The binder covered a surface of an NlpC/P60 family protein from Solirubrobacterales that was made mostly of loops, with aromatic side chains lying among polar and charged ones. The binder itself was a helical miniprotein of 78 residues.

Target sequence: MRTTNGVRAKRYKGTTVDGRTAYFARVPLAAPAQVQNAVIAANKIVGKPYKWGGGHARVEDSGYDCSGTVSYALIGAQLLDAPLSSYEFDDAWKTGEAGTGQWMTVYGNDSHAFAIIAGLRLDTSAAYDKGGLKGPQWRPNNRKDADDFVATHPAGL

Starting binder sequence: QDYKMFFNAFREFMKERGDSDFFEKHRKDIEDLFKKMVKAGSDEEVHRLFVDFIKSKGGKNPKELKKDFQKDLHRKYL

Predicted structure:
Amino acid sequence: MRTTNGVRAKRYKGTTVDGRTAYFARVPLAAPAQVQNAVIAANKIVGKPYKWGGGHARVEDSGYDCSGTVSYALIGAQLLDAPLSSYEFDDAWKTGEAGTGQWMTVYGNDSHAFAIIAGLRLDTSAAYDKGGLKGPQWRPNNRKDADDFVATHPAGL
Amino acid sequence: QDYKMFFNAFREFMKERGDSDFFEKHRKDIEDLFKKMVKAGSDEEVHRLFVDFIKSKGGKNPKELKKDFQKDLHRKYL
């Protein structure tokens, strides 16, 4: 088991282009290129509002839902061609393998989806993130209810 | 947020599955449901609002109905 020591996405507070406070992730330069690109992509949408259906009909959107957020990161990583719904991450992870990954894990169930990318949580829900904002955001810890989700990961990640 | 696309999508979804009577019986309450769902702050809240509504009206298999609707919505509109 290789740890993410020196290779983790580290969270920092910043300001979006439209003046909102958000938590961004420093790109882990020792990570595979696909992981770096996922972090770069997600940084473009953190701090945008939650929007039911957001990030599906338009990849570039004014707000994002859970699966739209995960899809955005995966599309930026060239691991996904088009947005998926949470049911597709739960039942049909089209490019991935079952279980947690070394670099990336996608979690899905009938009601929600989120991801762990290089040790940092990408999630529209502030569950288990005391004081956290709703909408796409980097968050410091996995969810304590992660066992209620199906975990998958891209092959080799 | 405009709920009408989702409301109209649900109307057509229910019509295609033969459930128009349930939809028309509860039309006003369904409209109010969708107004609440577009104001939700999370997918978990959207899920809860929908499932609880269907249960409260005596609808069968509310989680499966939500899953089928979400798939139809994604295929046709999202």
């Amino acid at each position: 088991m290789r740890t993410t020591n020196g290779v983790r996405a580290k969270r920092y507070k910043g300001t979006t282009v439209d003046g909102r406070t958000a938590y961004f992730a420093r790109v882990p330069l020792a990570a595979p290129a696909q992981v770096q690109n996922a972090v770069i992509a997600a940084n473009k949408i953190v701090g945008k509002p939650y929007k039911w259906g957001g990030g599906h009909a338009r990849v570039e959107d004014s707000g994002y839902d859970c699966s739209g957020t995960v899809s955005y990161a995966l599309i930026g990583a060239q691991l996904l061609d088009a947005p998926l719904s949470s049911y597709e991450f739960d039942d049909a992870w089209k490019t991935g393998e079952a279980g947690t990954g070394q670099w990336m894990t996608v979690y899905g169930n009938d009601s929600h989806a989120f991801a762990i990318i290089a040790g940092l949580r990408l999630d529209t829900s502030a569950a288990y993130d005391k004081g956290g904002l709703k909408g796409p955001q980097w968050r410091p810890n996995n969810r304590k209810d992660a066992d209620d989700f199906v975990a998958t990961h891209p092959a080799g990640l | 947020q405009d709920y009408k696309m989702f409301f109209n999508a649900f109307r057509e979804f229910m019509k295609e599955r033969g459930d128009s009577d349930f939809f028309e019986k509860h039309r006003k309450d369904i409209e109010d449901l969708f107004k609440k769902m577009v104001k939700a702050g999370s997918d978990e809240e959207v899920h809860r609002l929908f499932v609880d509504f269907i249960k409260s009206k005596g609808g069968k298999n509310p989680k499966e109905l939500k899953k089928d609707f979400q798939k139809d919505l994604h295929r046709k509109y999202l």

At the start, binder helices 1, 2 and 3 met around target Trp52. Helix 3 also reached target Tyr50, Cys66, His112 and Arg143, while helix 4 ran past target Tyr87 and His56. All structures and outcomes here were computed, and none was confirmed by measurement. Each trial changed the best design so far, called the template, and was compared with it. Residues belong to the binder unless marked as the target's.

## Trial 1: Positions 6 and 66

For the variant with Phe6→Tyr and Lys66→Phe, predicted affinity fell relative to the template. In helix 1, Tyr6 still lay against target Trp52 and added a hydrogen bond to its backbone. In helix 4, Phe66 lost the lysine's glancing contact with target Tyr87 and Asp110. Burying a hydroxyl or removing a positive charge near an aspartate could each have been costly, but the trial did not separate them.

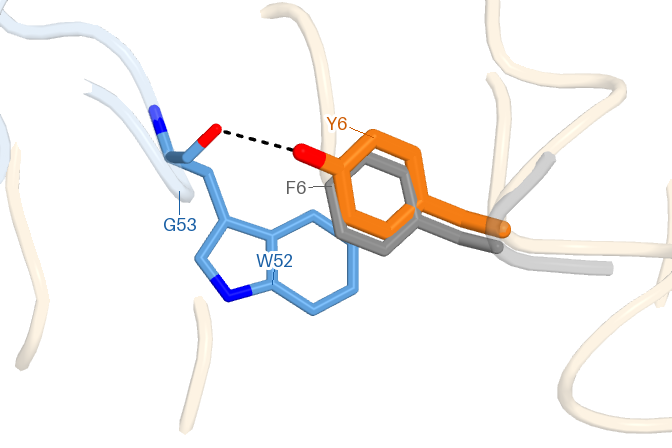
Phe6→Tyr beside target Trp52 and Gly53, with the old side chain gray, the new one orange and target residues blue. In every panel, a dashed line is a polar contact in that particular model; the discussion ignores those that don't recur across predictions.

## Trial 2: Position 6

For the Phe6→Leu variant, modelled binding deteriorated sharply. Leucine still touched target Trp52, but probably offered its indole ring a poorer surface than the broad, flat phenylalanine. Elsewhere, Lys66 gained a hydrogen bond to the backbone of target Asp110, and Leu78 lost its backbone bond with target Ala57.

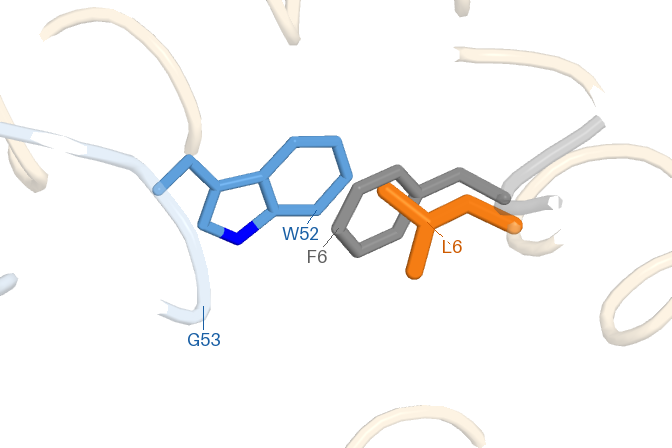
Phe6→Leu beside target Trp52 and Gly53.

## Trial 3: Positions 44 and 67

After Glu44→Arg and Lys67→Val, the computed affinity was lower. Glu44, in helix 3, had rested on target His112, hydrogen-bonded to target Ser125 and formed a salt bridge with target Arg143. Arg44 held no stable contact, plausibly because the target's arginine repelled it. Position 67 in helix 4 also switched from target Tyr87 to Asp110, so the charge reversal may not have acted alone.

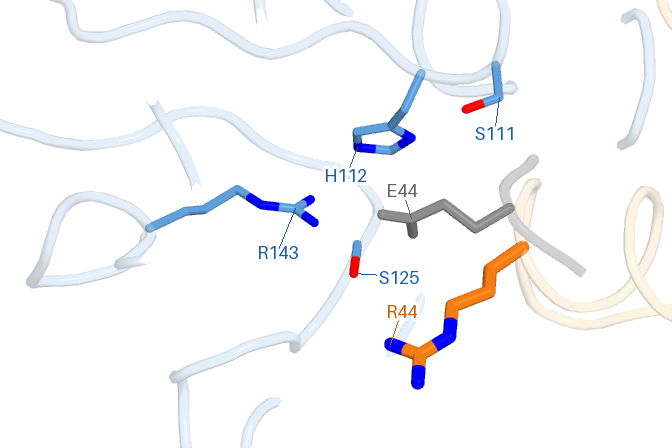
Glu44→Arg with target Ser111, His112, Ser125 and Arg143.

## Trial 4: Position 43

In silico, Asp43→Gly lowered affinity for the target. The aspartate, in helix 3, had fitted against target Tyr50 and Cys66 and hydrogen-bonded to both, although it lay near the like charge of target Asp65. Glycine kept only the backbone bond to target Tyr50. The lost side-chain contacts apparently outweighed any relief from repulsion.

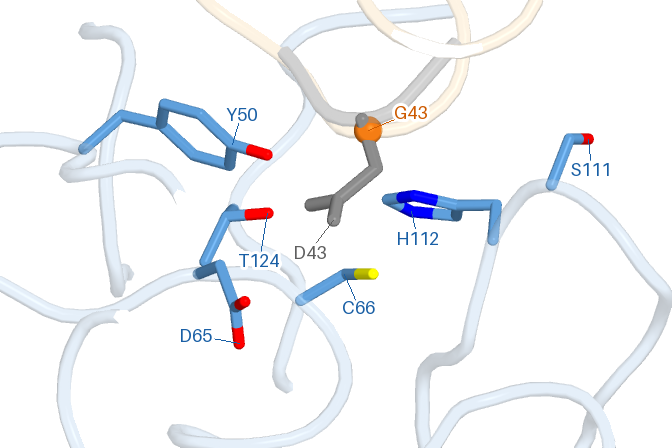
Asp43→Gly with target Tyr50, Asp65 and Cys66.

## Trial 5: Positions 38 and 46

With Val38→Leu and Val46→Phe, predicted affinity fell far below the template's. Both valines, in helices 2 and 3 respectively, had bordered target Trp52. The variant could not be placed reliably on the target. The larger side chains may have crowded the space for the tryptophan or disturbed the binder's own packing.

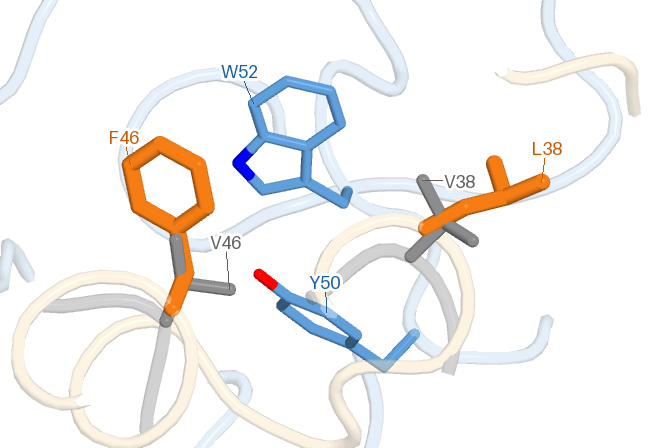
Val38→Leu and Val46→Phe with target Tyr50 and Trp52.

## Trial 6: Position 67

For the Lys67→Asn variant, predicted binding persisted essentially unchanged. Asn67 leaned on target Asp110, whereas the lysine had leaned on target Tyr87. Phe69 and Gln70 picked up contacts with target Trp52, while others disappeared, including the hydrogen bond from His74 to target His56. These gains and losses may have cancelled.

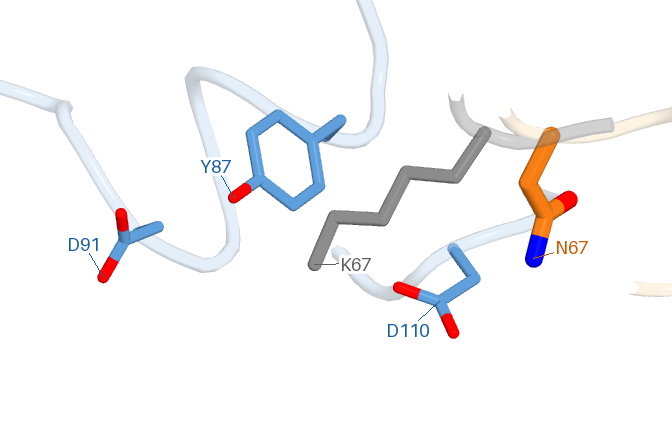
Lys67→Asn with target Tyr87, Asp91 and Asp110.

## Trial 7: Positions 41 and 47

After Gly41→Val and His47→Met, the expected affinity was lower. In the loop before helix 3, Val41 settled against target Lys134, which glycine had only grazed. His47 had sat against target Asp110 and Ser111, but methionine merely brushed the serine. That polar patch may suit histidine better, or the loop may need glycine's flexibility.

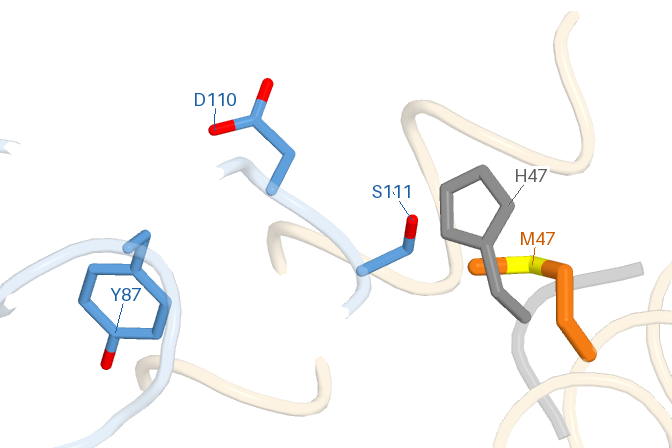
His47→Met with target Tyr87, Asp110 and Ser111.

## Trial 8: Position 73

In silico, Leu73→Val did not appreciably alter affinity. Leu73, in helix 4, had made only marginal contact with target Trp52, and the shorter valine made none that lasted. There was presumably little to lose.

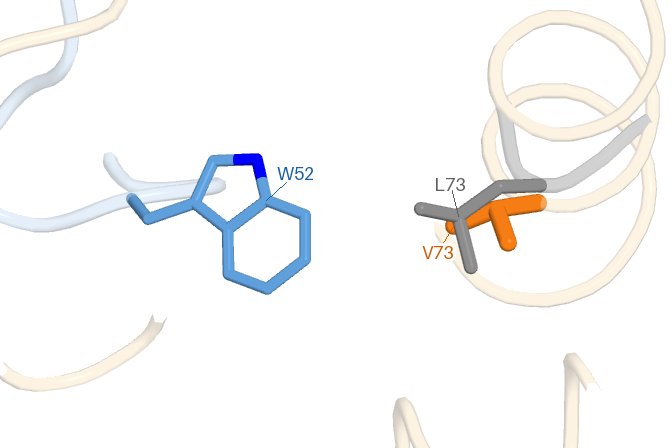
Leu73→Val near target Trp52.

## Trial 9: Position 43

For the Asp43→Phe variant, computed affinity fell steeply. Phenylalanine lay against target Tyr50 but lost the aspartate's hydrogen bonds and its contact with target Cys66. The binder shifted, and Glu44 left target His112 and Arg143 for a salt bridge with target Lys134. The site appeared too tight and polar for a large ring.

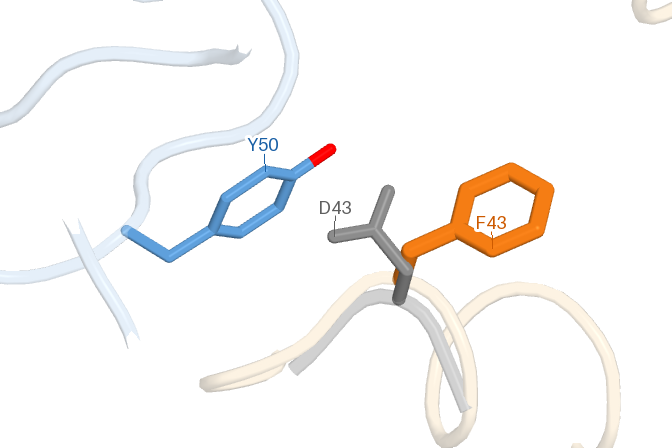
Asp43→Phe beside target Tyr50, with the old binder superimposed on the new pose.

## Trial 10: Position 34

With Phe34→Arg, modelled binding deteriorated severely. Phe34, in helix 2, had formed part of the nonpolar surface around target Trp52, and the variant had no dependable binding arrangement. A charge within this hydrophobic cluster probably disrupted the interface, the binder's core or both.

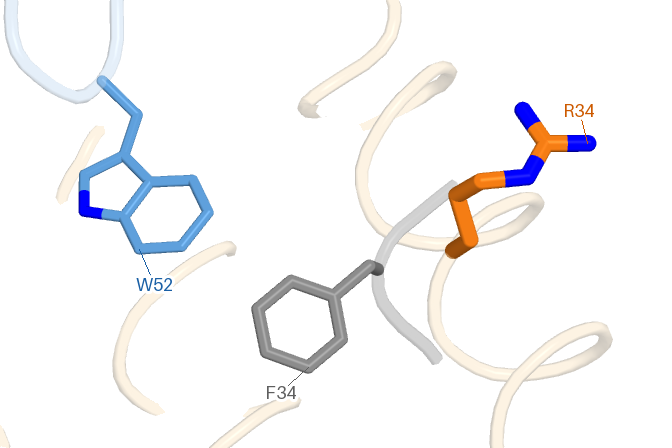
Phe34→Arg near target Trp52, with the variant superimposed on the earlier design's pose.

## Trial 11: Positions 38 and 41

After Val38→Leu and Gly41→Ser, the predicted affinity was lower. Leu38 kept the contact with target Trp52, and Ser41 added a hydrogen bond to target Lys134, so the contacts did not explain the decline. Extra bulk at position 38 or loss of the loop glycine would each fit the earlier trials.

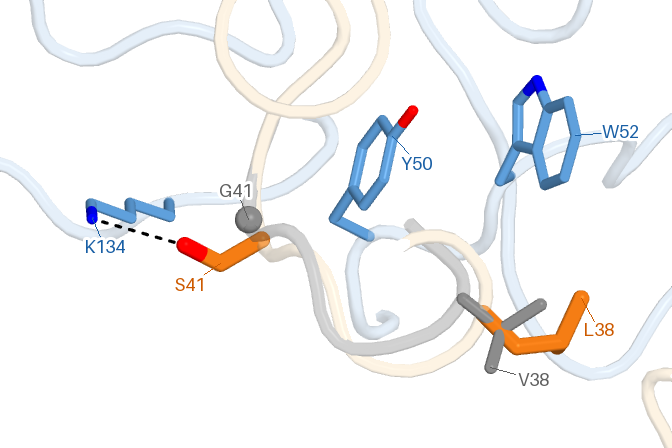
Val38→Leu and Gly41→Ser with target Tyr50, Trp52 and Lys134.

## Trial 12: Position 78

In silico, Leu78→Glu left affinity about where it was. The C-terminal leucine had touched target His56 and shared a backbone hydrogen bond with target Ala57, and glutamate did neither. Tyr77 moved against both residues and His74 reached target Pro83, which may have compensated.

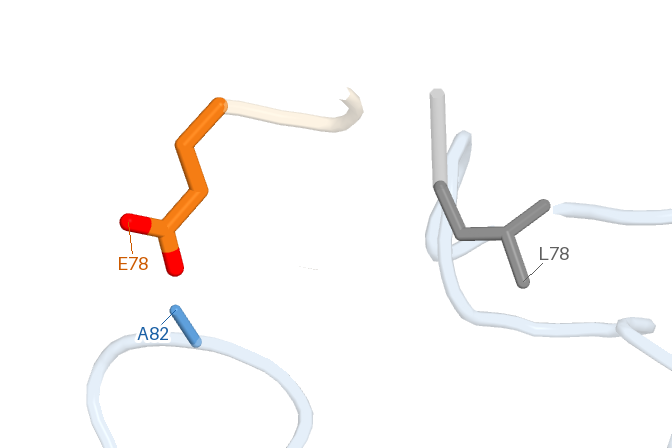
Leu78→Glu near target Ala82, with the old binder superimposed on the new pose.

## Trial 13: Positions 67 and 70

For the variant with Lys67→Ser and Gln70→Val, predicted affinity rose. Both helix 4 positions stayed against target Tyr87. Lys66 gained a hydrogen bond to the backbone of target Asp110, while Leu78 lost its bond with target Ala57. Compact side chains, one of them nonpolar, may have fitted the tyrosine ring better than long, flexible ones, though neither change was tested alone. Both were carried forward in the new template.

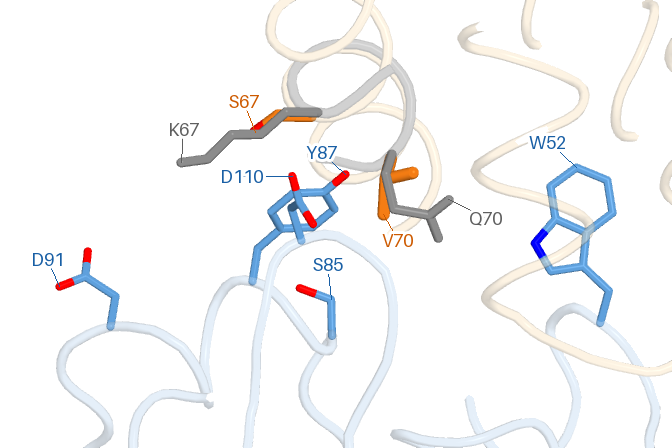
Lys67→Ser and Gln70→Val with target Trp52, Ser85, Tyr87 and Asp110.

## Trial 14: Position 1

For the Gln1→Arg variant, modelled binding remained much the same. The N-terminal glutamine had only skimmed target Lys51 and Trp52, and arginine found no lasting partner. This end of the chain seemed to contribute little.

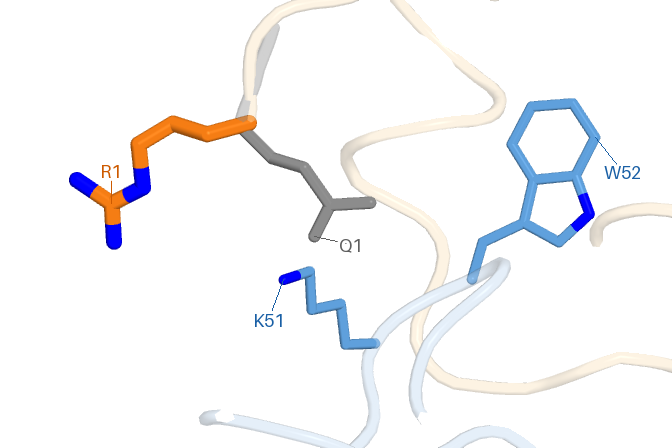
Gln1→Arg near target Lys51 and Trp52.

## Trial 15: Positions 44 and 67

After Glu44→Asp and Ser67→Gly, the computed affinity was about the same. The shorter acid gave up target His112 and Arg143 for a hydrogen bond to target Ser111, and Gly67 scarcely reached target Tyr87. The salt bridge thus seemed dispensable, at least in this pairing, where position 44 stayed acidic.

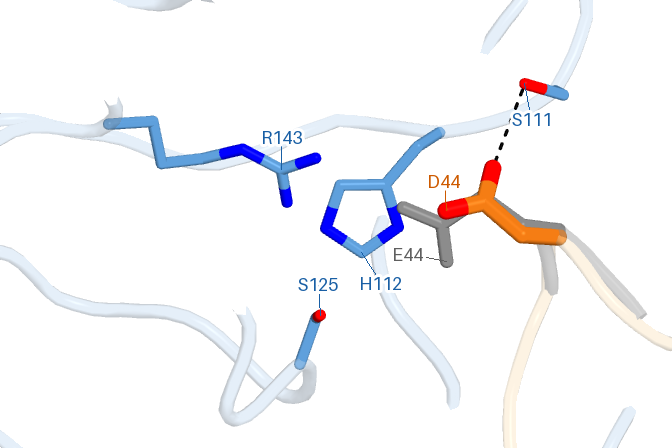
Glu44→Asp with target Ser111, His112, Ser125 and Arg143.

## Trial 16: Position 43

In silico, Asp43→Ser raised affinity for the target. Serine preserved the packing and hydrogen bonds with target Tyr50 and Cys66 without placing a negative charge beside target Asp65, which probably accounted for the gain. Leu78 also recovered its backbone bond with target Ala57. This variant became the template.

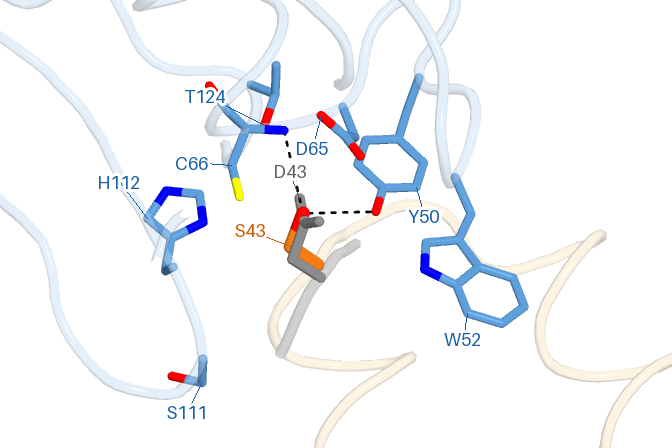
Asp43→Ser with target Tyr50, Asp65 and Cys66.

## Trial 17: Position 6

For the Phe6→His variant, predicted affinity fell greatly. Histidine stayed against target Trp52 and hydrogen-bonded to its backbone, but the binder shifted and Lys66 lost its hydrogen bonds to target Tyr87 and Asp110. The added bond apparently could not make up for replacing a nonpolar ring with a smaller, polar one.

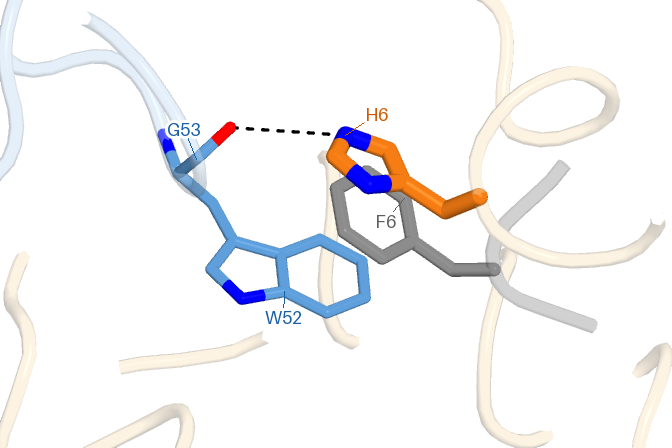
Phe6→His beside target Trp52 and Gly53.

## The resulting design

The best design came from trial 16 and carried Asp43→Ser, Lys67→Ser and Gln70→Val. It was predicted to bind better than the start, and its interface was modelled with confidence.

Final binder sequence: QDYKMFFNAFREFMKERGDSDFFEKHRKDIEDLFKKMVKAGSSEEVHRLFVDFIKSKGGKNPKELKSDFVKDLHRKYL

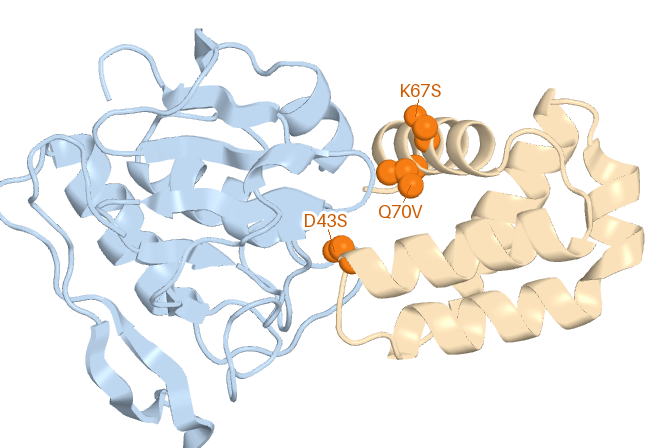
The final complex, with the target pale blue, the binder pale orange and the side chains changed from the start as orange spheres.

## What the predictions favored

The predictions favored a hydrophobic cradle for target Trp52, built from Phe6, Phe34, Met37, Val38 and Val46. Phenylalanine fared best at position 6, where leucine and histidine were very costly. Arginine at position 34, or enlarging both valines together, was similarly damaging.

Beside target Tyr50, Asp65 and Cys66, they favored a small, neutral hydrogen-bonding side chain at position 43: serine surpassed aspartate, while glycine and especially phenylalanine fell short. Evidence from paired changes, and therefore less certain, supported keeping Gly41, His47 and an acid at position 44, and avoiding a positive charge facing target Arg143.

Against target Tyr87, the compact pair Ser67 and Val70 was preferred, with Lys66 and Lys71 alongside and His74 reaching target His56. Positions 1, 73 and 78 tolerated the changes tried. Overall, the predictions favored preserving the nonpolar fit around the tryptophan and matching size and charge at the neighboring sites over simply adding hydrogen bonds.